The target is a BrnT family toxin from Hyphomicrobiales, the toxic half of a bacterial toxin–antitoxin pair. The site considered here brings together two parts of its chain: a stretch where a short helix runs through a loop into a strand, and the C-terminal helix with the tail that follows it.

Target sequence: MYFEWDEHKRLRNLEIHLIDFEDAARVFDAPYLKMRSDRGEETRFVAIGVLKGIEIAVVYTERQEACRIISARRARVNERTEYHEALKGSASERPD

The binder was a nanobody of 112 residues, which began as: EVQLVESGGGLVQAGGSLRLSCVASGINISHHLLAWYRQPPGNERDWVATILGEATYYADSVKGRFTVSRDNAKNTLYLQMNSLEPEDTATYYCWDHNSRIWGQGTLVTVSS

Computed backbone of the complex, before any changes:
Amino acid sequence: MYFEWDEHKRLRNLEIHLIDFEDAARVFDAPYLKMRSDRGEETRFVAIGVLKGIEIAVVYTERQEACRIISARRARVNERTEYHEALKGSASERPD
Amino acid sequence: EVQLVESGGGLVQAGGSLRLSCVASGINISHHLLAWYRQPPGNERDWVATILGEATYYADSVKGRFTVSRDNAKNTLYLQMNSLEPEDTATYYCWDHNSRIWGQGTLVTVSS
């Protein structure tokens, strides 16, 4: 899996959230939950996982052979709740 | 093409055991939230078990009898079913939450 990002966004994300996109990319090397989080006309996803003991949310898009990271931040309460609900089979998404 | 394919279902006597497999192709499921569901004849699909990393979770009706596991080298999810009861009769489906893909299902029939 290839990762890409806007360098200006990487630096700003590091300043605001104290999370480097290079580190955030490591969420995909460990167990994570994928959620859909569309913004306008672009399909976006959120990966909820653990980085250095902290639950984070990585916002990204899928490009052909790459994962484009848009932001990375601490997971919000509702995202953590959905993560834990999905683990116990009470996820908001069900087959058909 | 991305697929999940279940196998290992069949007819078994009550008290018996079966091991179901779900093989993924076209995606790597090693870090995904994976689950087993089952659909008894004439009923809705019910959650059975979930695995994420080393964490596992089970419906009350199967705790202590069923074990979910994975083999990352084979890109495969398993369900070990022991002490089977007629109430476990159902079509069993694997679910990859991250990709939102279901398998085709494998039928398990438990006779008394």

Every structure and every effect on binding described here came from computation, not from an experiment. A script chose the mutations, and each candidate was compared with its parent sequence, the best design up to that point. The nanobody's binding loops are called CDR1, CDR2 and CDR3.

## Candidate 1: Leu52 to Ile

The first mutation changed leucine 52 to isoleucine in CDR2. The starting design could not be placed reliably on the target, so the leucine had no known partners. With isoleucine, the nanobody was predicted to rank below the parent sequence as a binder. Its placement was also uncertain, leaving no contacts to explain the difference.

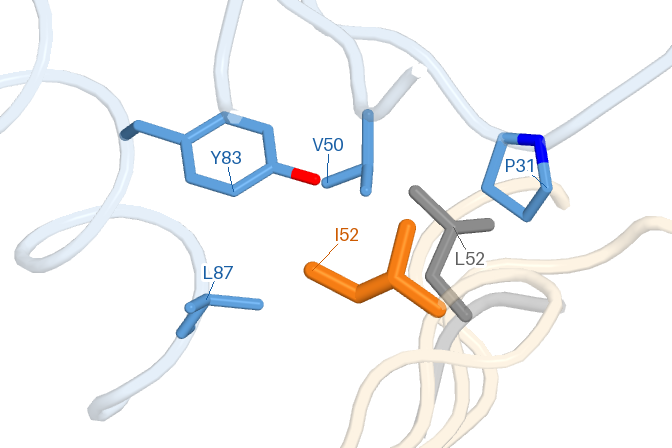
Leucine 52 to isoleucine, with the old binder laid onto the new pose, the old side chain in gray, the new one in orange, and target Pro31, Val50, Tyr83 and Leu87 in blue. These views use one predicted model apiece and draw its polar contacts as dashes; a bond that most other predictions lack is treated as absent in the text.

## Candidate 2: His31 to Thr

Next came histidine 31 to threonine in CDR1, again with no dependable contacts for the old residue. Under this mutation, the modelled interface became much stronger, and the candidate became the parent sequence.

The nanobody now had a defined position. Its Thr31 lay against target Asp29, Ala30 and Tyr32, and its backbone formed a hydrogen bond with the backbone of Tyr32. A compact side chain may have let the two main chains approach more comfortably than the histidine ring did.

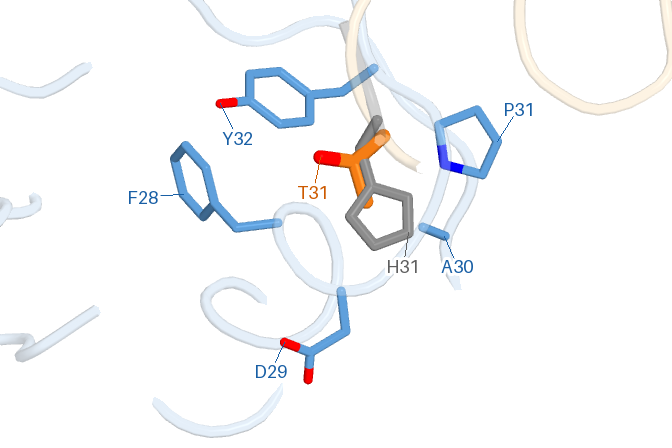
Histidine 31 to threonine beside the target stretch from Phe28 to Tyr32.

## Candidate 3: Leu52 to His

Mutating leucine 52 to histidine replaced a side chain that now rested on target Pro31, Tyr83 and Leu87. Swapped into the parent sequence, histidine severely impaired predicted binding. No reliable binding arrangement remained. Those target residues form a largely hydrophobic patch, which probably offered little to the polar nitrogens of the ring.

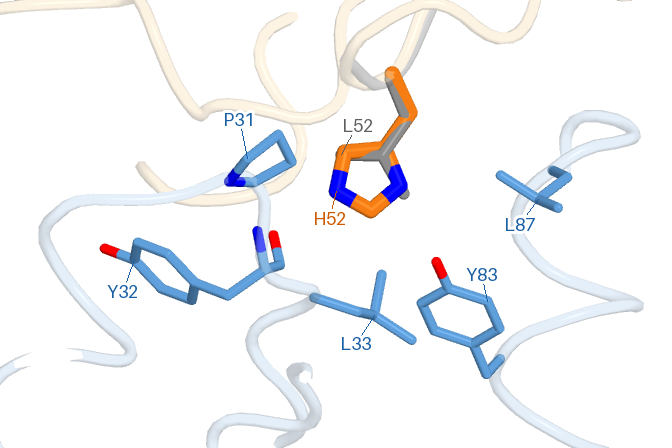
Leucine 52 to histidine, laid onto the parent's pose near target Pro31, Tyr83 and Leu87.

## Candidate 4: Tyr57 to Glu

This candidate changed tyrosine 57 to glutamate in CDR2, where the aromatic ring had touched target Leu87. With glutamate, the design ranked above the parent sequence in predicted binding, and the mutation was carried forward.

Glu57 kept the contact with Leu87, and binder Ala55 joined it there, while binder Leu33 lost its contacts with target Leu33 and Leu87. Glutamate may suit this spot because its methylene groups can lean on the leucine while its charged end stays in water.

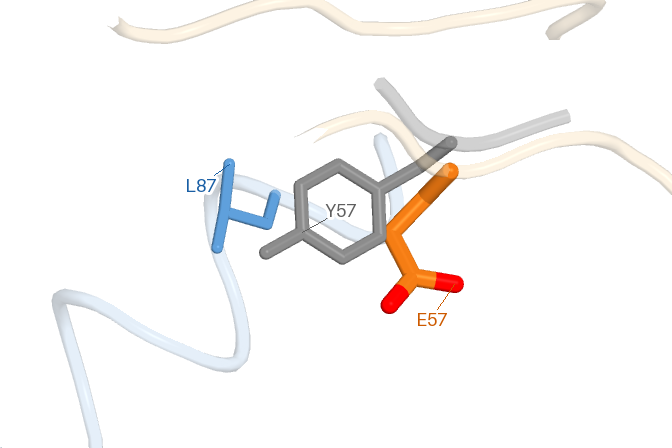
Tyrosine 57 to glutamate next to target Leu87.

## Candidate 5: Ala55 to Tyr

Changing alanine 55 to tyrosine enlarged the CDR2 residue that had just come into contact with target Leu87. The computed interface became weaker.

Tyr55 still touched Leu87, but other contacts shifted. Binder Glu44 gained a salt bridge to target Arg94, the Leu33 residues of both chains met again, and binder Asn98 replaced His97 in bonding to the backbone of target Lys34. Meanwhile, binder Glu57 left Leu87, and binder Arg100 lost its salt bridge to target Glu93. The large ring may have displaced more useful interactions than it created.

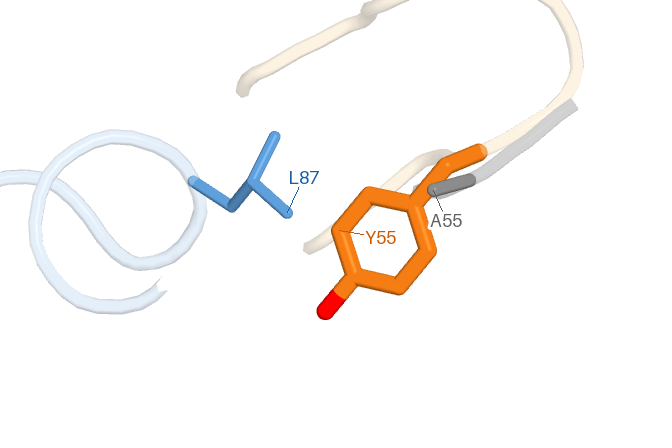
Alanine 55 to tyrosine alongside target Leu87.

## Candidate 6: Leu52 to Gln

The next mutation was leucine 52 to glutamine. In the current parent sequence, the leucine touched target Pro31, Tyr32, Tyr83 and Leu87. Introducing glutamine sharply reduced predicted binding, and the nanobody could no longer be positioned with confidence. Glutamine is close to leucine in size, so the likelier problem was burying an amide against a nonpolar surface.

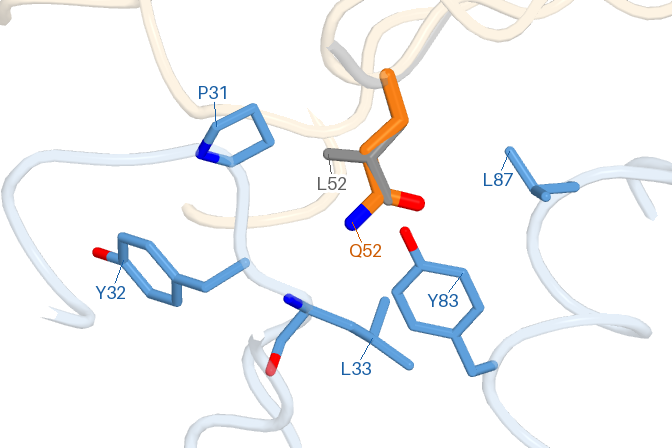
Leucine 52 to glutamine, overlaid on the parent's pose with target Pro31, Tyr32, Tyr83 and Leu87.

## Candidate 7: Thr50 to Val

Mutating threonine 50 to valine altered a CDR2 residue that both touched target Leu87 and hydrogen-bonded to its backbone. With valine, the design was predicted to rank far below the parent sequence, and its placement became uncertain. Valine has nearly the shape of threonine, with a methyl group in place of the hydroxyl, which points to the lost hydrogen bond as the cause.

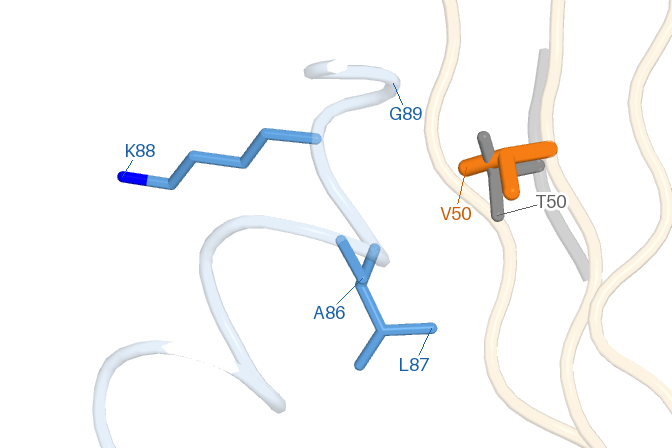
Threonine 50 to valine near target Ala86, Leu87, Lys88 and Gly89.

## Candidate 8: Ser30 to Arg

In CDR1, serine 30 to arginine replaced a residue that only grazed target Pro31. The modelled interface became neither appreciably stronger nor weaker, and the parent sequence kept its serine. Arg30 did form a hydrogen bond to the backbone of target Asp29. At the edge of an interface, such a bond may only just repay the cost of holding a long, flexible side chain still.

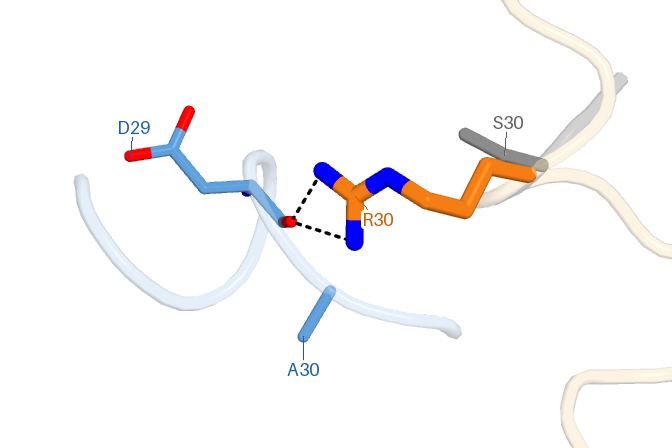
Serine 30 to arginine beside target Asp29 and Ala30.

## Candidate 9: Thr50 to Phe

Threonine 50 to phenylalanine put an aromatic ring where the threonine had leaned on target Leu87 and bonded to its backbone. In the parent sequence, this swap greatly impaired predicted binding and left no trustworthy model of the complex. Like valine, phenylalanine lacks the hydroxyl, and its bulk may also have crowded the end of the target helix.

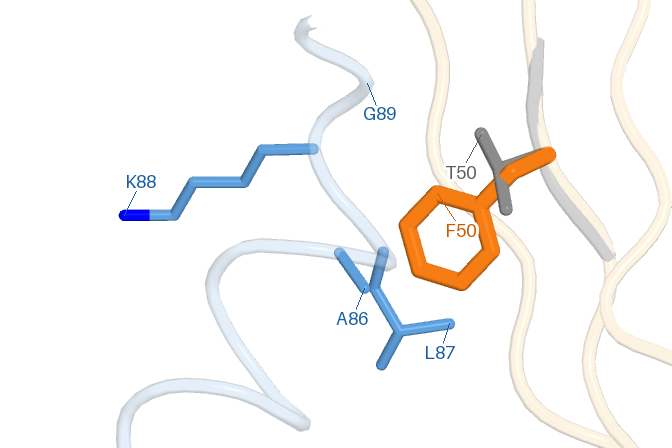
Threonine 50 to phenylalanine, laid onto the parent's pose by target Ala86 through Gly89.

## Candidate 10: Leu52 to Arg

This candidate changed leucine 52 to arginine, at the position facing target Pro31, Tyr32, Tyr83 and Leu87. With arginine, the nanobody ranked far below the parent sequence as a predicted binder. It found no convincing position on the target. Removing water from a charged group is costly, and this patch had no acidic side chain to compensate, which likely explains the loss.

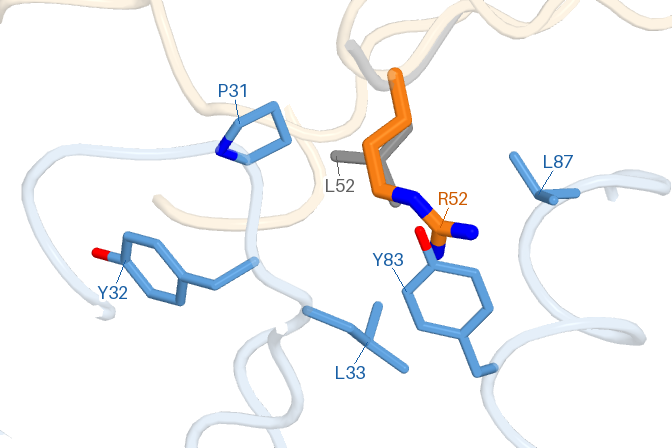
Leucine 52 to arginine, superimposed on the parent's pose among target Pro31, Tyr32, Tyr83 and Leu87.

## Candidate 11: Glu57 to Asp

Glutamate 57 to aspartate kept the charge but shortened the side chain resting on target Leu87. Under this mutation, the predicted interface weakened. Asp57 touched both Leu87 and target Lys88, so a lost partner was not the explanation. Possibly the shorter chain offered the leucine less nonpolar surface and held the charge too close to it.

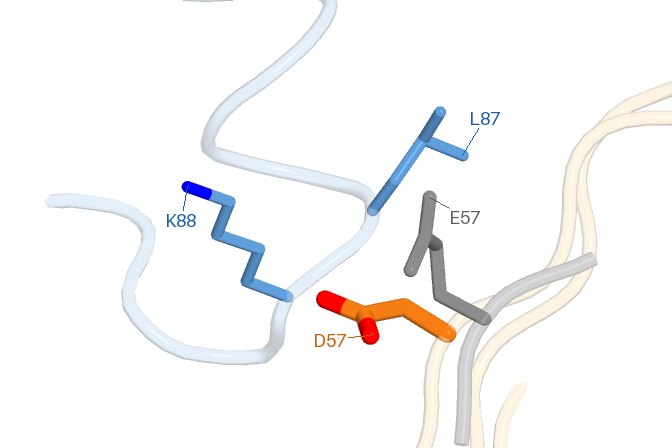
Glutamate 57 to aspartate with target Leu87 and Lys88.

## Candidate 12: Leu52 to Phe

Leucine 52 to phenylalanine again replaced the side chain lying on target Pro31, Tyr32, Tyr83 and Leu87. Swapped in, phenylalanine boosted predicted binding, and this candidate became the parent sequence.

Phe52 kept those partners and also reached target Leu33 and Ala86. Binder His32 gained a hydrogen bond to target Tyr32, and binder Leu33 regained contact with target Leu33. Binder Trp47 moved from target Lys88 and Gly89 to Ser90, while binder His97 lost its bond to the backbone of target Lys34. The larger nonpolar ring probably filled the space between the target's loop and helix more completely.

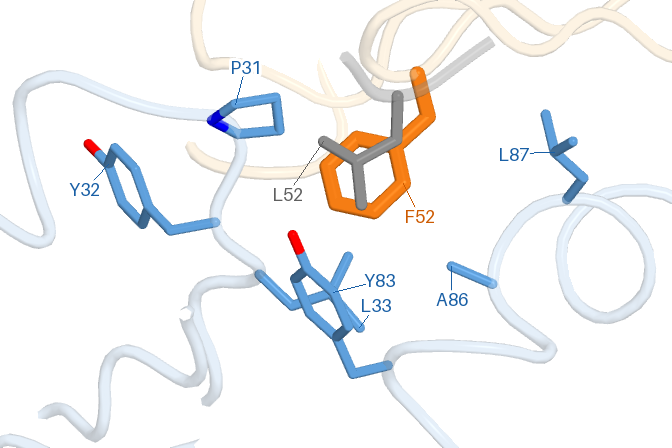
Leucine 52 to phenylalanine among target Pro31, Tyr32, Leu33, Tyr83, Ala86 and Leu87.

## Candidate 13: Thr31 to Leu

Threonine 31 to leucine altered the residue that sat against target Asp29, Ala30 and Tyr32 and paired with the Tyr32 backbone. With leucine, the design was expected to bind less well than the parent sequence.

Leu31 preserved all of these contacts, but in the nanobody's framework, Tyr37 lost its hydrogen bond to the backbone of target Ser90. The larger side chain may have shifted how the whole binder sat.

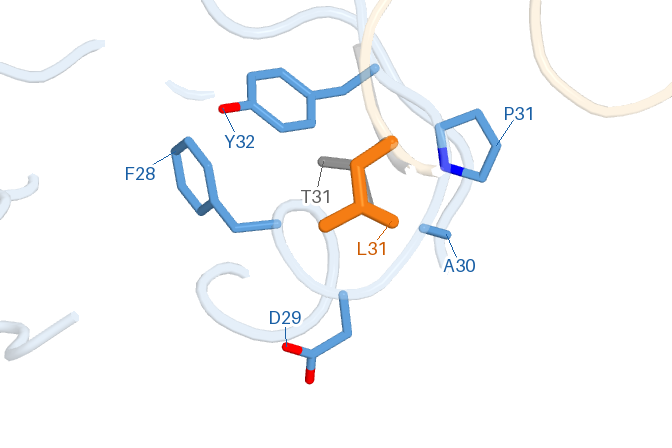
Threonine 31 to leucine near target Asp29, Ala30 and Tyr32.

## Candidate 14: Phe52 to Tyr

Phenylalanine 52 to tyrosine added a hydroxyl to the ring surrounded by target Pro31, Tyr32, Leu33, Tyr83, Ala86 and Leu87. The computed interface became far weaker, with no dependable arrangement of the two proteins. The hydroxyl presumably lacked either room or a bonding partner, in keeping with the other polar side chains tried here.

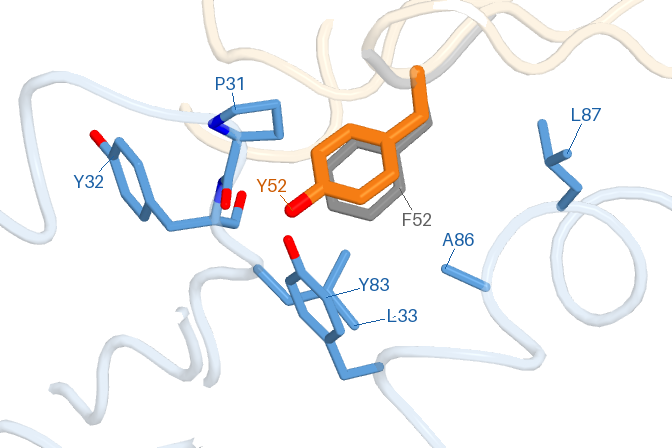
Phenylalanine 52 to tyrosine, laid onto the parent's pose near target Pro31, Leu33, Tyr83, Ala86 and Leu87.

## Candidate 15: Gly53 to Ser

Glycine 53 to serine gave a side chain to a CDR2 residue that had only brushed target Pro31. Placed in the parent sequence, serine reduced predicted binding.

Ser53 made fuller contact with Pro31, and binder Arg45 gained a backbone hydrogen bond to target Arg94. However, binder Tyr37 and Trp47 lost their interactions with target Ser90, and the two Leu33 residues parted. Even a small addition beside Phe52 may have nudged the binder out of its close fit.

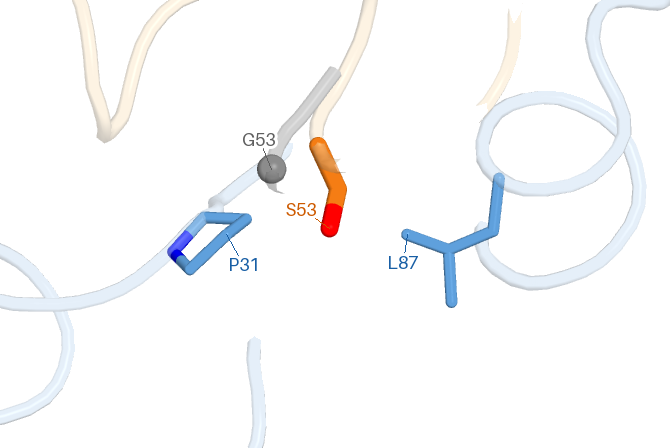
Glycine 53 to serine with target Pro31 and Leu87.

## Candidate 16: Asn98 to Met

In CDR3, asparagine 98 to methionine replaced a residue that hydrogen-bonded to the backbone of target Tyr32 and lay against target Lys34. With methionine, the nanobody was predicted to rank far below the parent sequence, and its position was no longer well defined. Methionine cannot donate a hydrogen bond from its side chain, so the mutation probably removed an anchor.

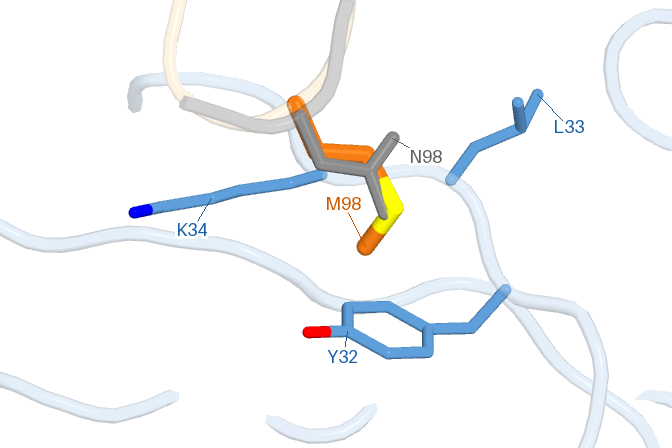
Asparagine 98 to methionine, overlaid on the parent's pose beside target Tyr32, Leu33 and Lys34.

## Candidate 17: Thr31 to Lys

Threonine 31 to lysine brought a long, charged side chain to the position touching target Asp29, Ala30 and Tyr32. The modelled interface grew weaker. Lys31 kept the same partners and the backbone bond to Tyr32, but gained no salt bridge with Asp29. The contacts do not explain the drop, though it fits a preference for a compact residue here.

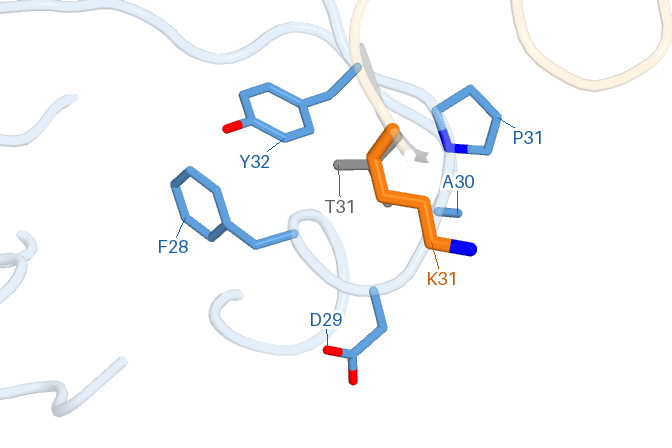
Threonine 31 to lysine beside target Asp29, Ala30 and Tyr32.

## Candidate 18: His97 to Glu

Histidine 97 to glutamate changed a CDR3 residue in only light contact with target Lys34 and Glu93. Introduced into the parent sequence, glutamate impaired predicted binding.

Glu97 sat close to Glu93, and repulsion between the negative charges was the likely cause. Elsewhere, binder His32 and Tyr37 lost their hydrogen bonds to target Tyr32 and Ser90 respectively, and binder Trp47 slid from Ser90 back to target Lys88 and Gly89.

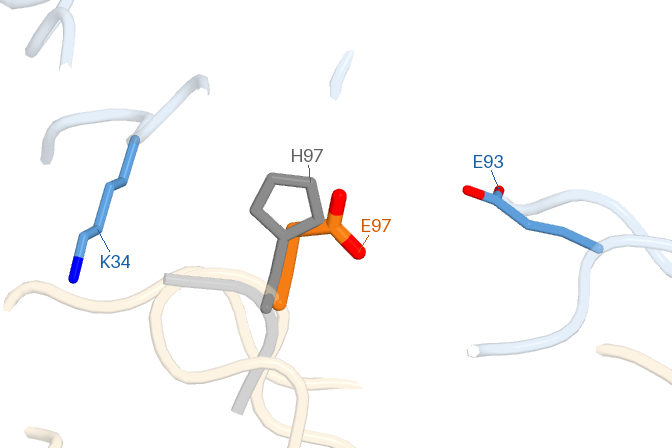
Histidine 97 to glutamate near target Lys34 and Glu93.

## Candidate 19: Asn98 to Phe

Asparagine 98 to phenylalanine put a ring in place of the amide that bonded to the backbone of target Tyr32 and touched Lys34. With phenylalanine, the design ranked far below the parent sequence in predicted binding and could not be placed reliably. As with methionine, hydrophobic bulk apparently could not stand in for a small hydrogen-bonding group.

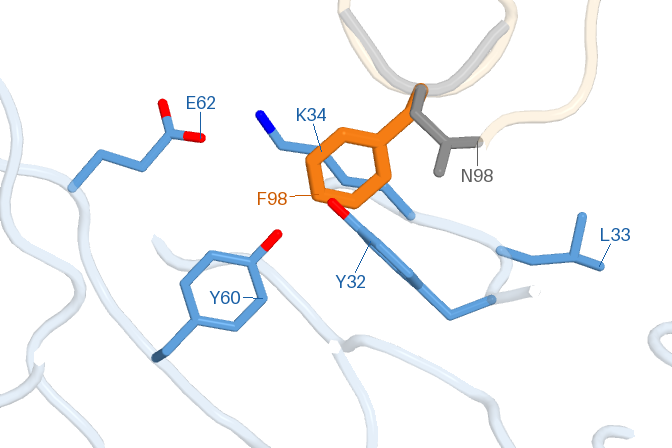
Asparagine 98 to phenylalanine, laid onto the parent's pose with target Tyr32, Leu33, Lys34, Tyr60 and Glu62.

## What this target wants from a binder

The best design was candidate 12, which combined histidine 31 to threonine, tyrosine 57 to glutamate and leucine 52 to phenylalanine. It ranked far above the starting design in predicted binding, and its interface was modelled with moderate confidence.

Final sequence: EVQLVESGGGLVQAGGSLRLSCVASGINISTHLLAWYRQPPGNERDWVATIFGEATEYADSVKGRFTVSRDNAKNTLYLQMNSLEPEDTATYYCWDHNSRIWGQGTLVTVSS

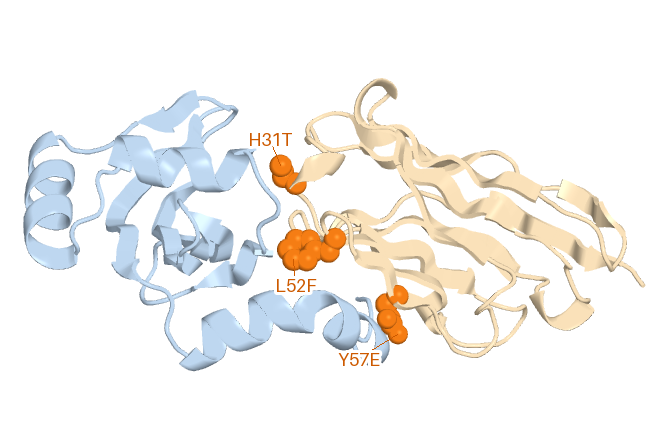
The final complex, with the target in pale blue, the binder in pale orange and the side chains that differ from the start as orange spheres.

The predictions favored a hydrophobic center bordered by hydrogen bonds to the target's backbone. At that center, binder position 52 did best with phenylalanine, spanning the patch from target Pro31 to Tyr83 and Leu87. Position 31 did best with a compact threonine, its main chain paired with target Tyr32. Around target Leu87, glutamate was preferred to tyrosine or aspartate at binder position 57.

Small polar side chains were favored at binder positions 98 and 50. Asn98 bonded to the backbone of target Tyr32. Thr50 bonded to the backbone of target Leu87 when it was tested, although in the final model it simply rested against Leu87 and Ser90. Binder His32 and Leu33, and framework residues Tyr37, Trp47 and Trp102, completed the interface but were never mutated.

The predictions argued most strongly against polar or charged groups at position 52 and nonpolar replacements at 50 and 98. They also disfavored larger side chains at 31, 53 and 55, and a negative charge at 97 near target Glu93. Adding a contact at the rim was not enough to improve predicted binding, so a new interaction is best judged by what it does to the rest of the interface.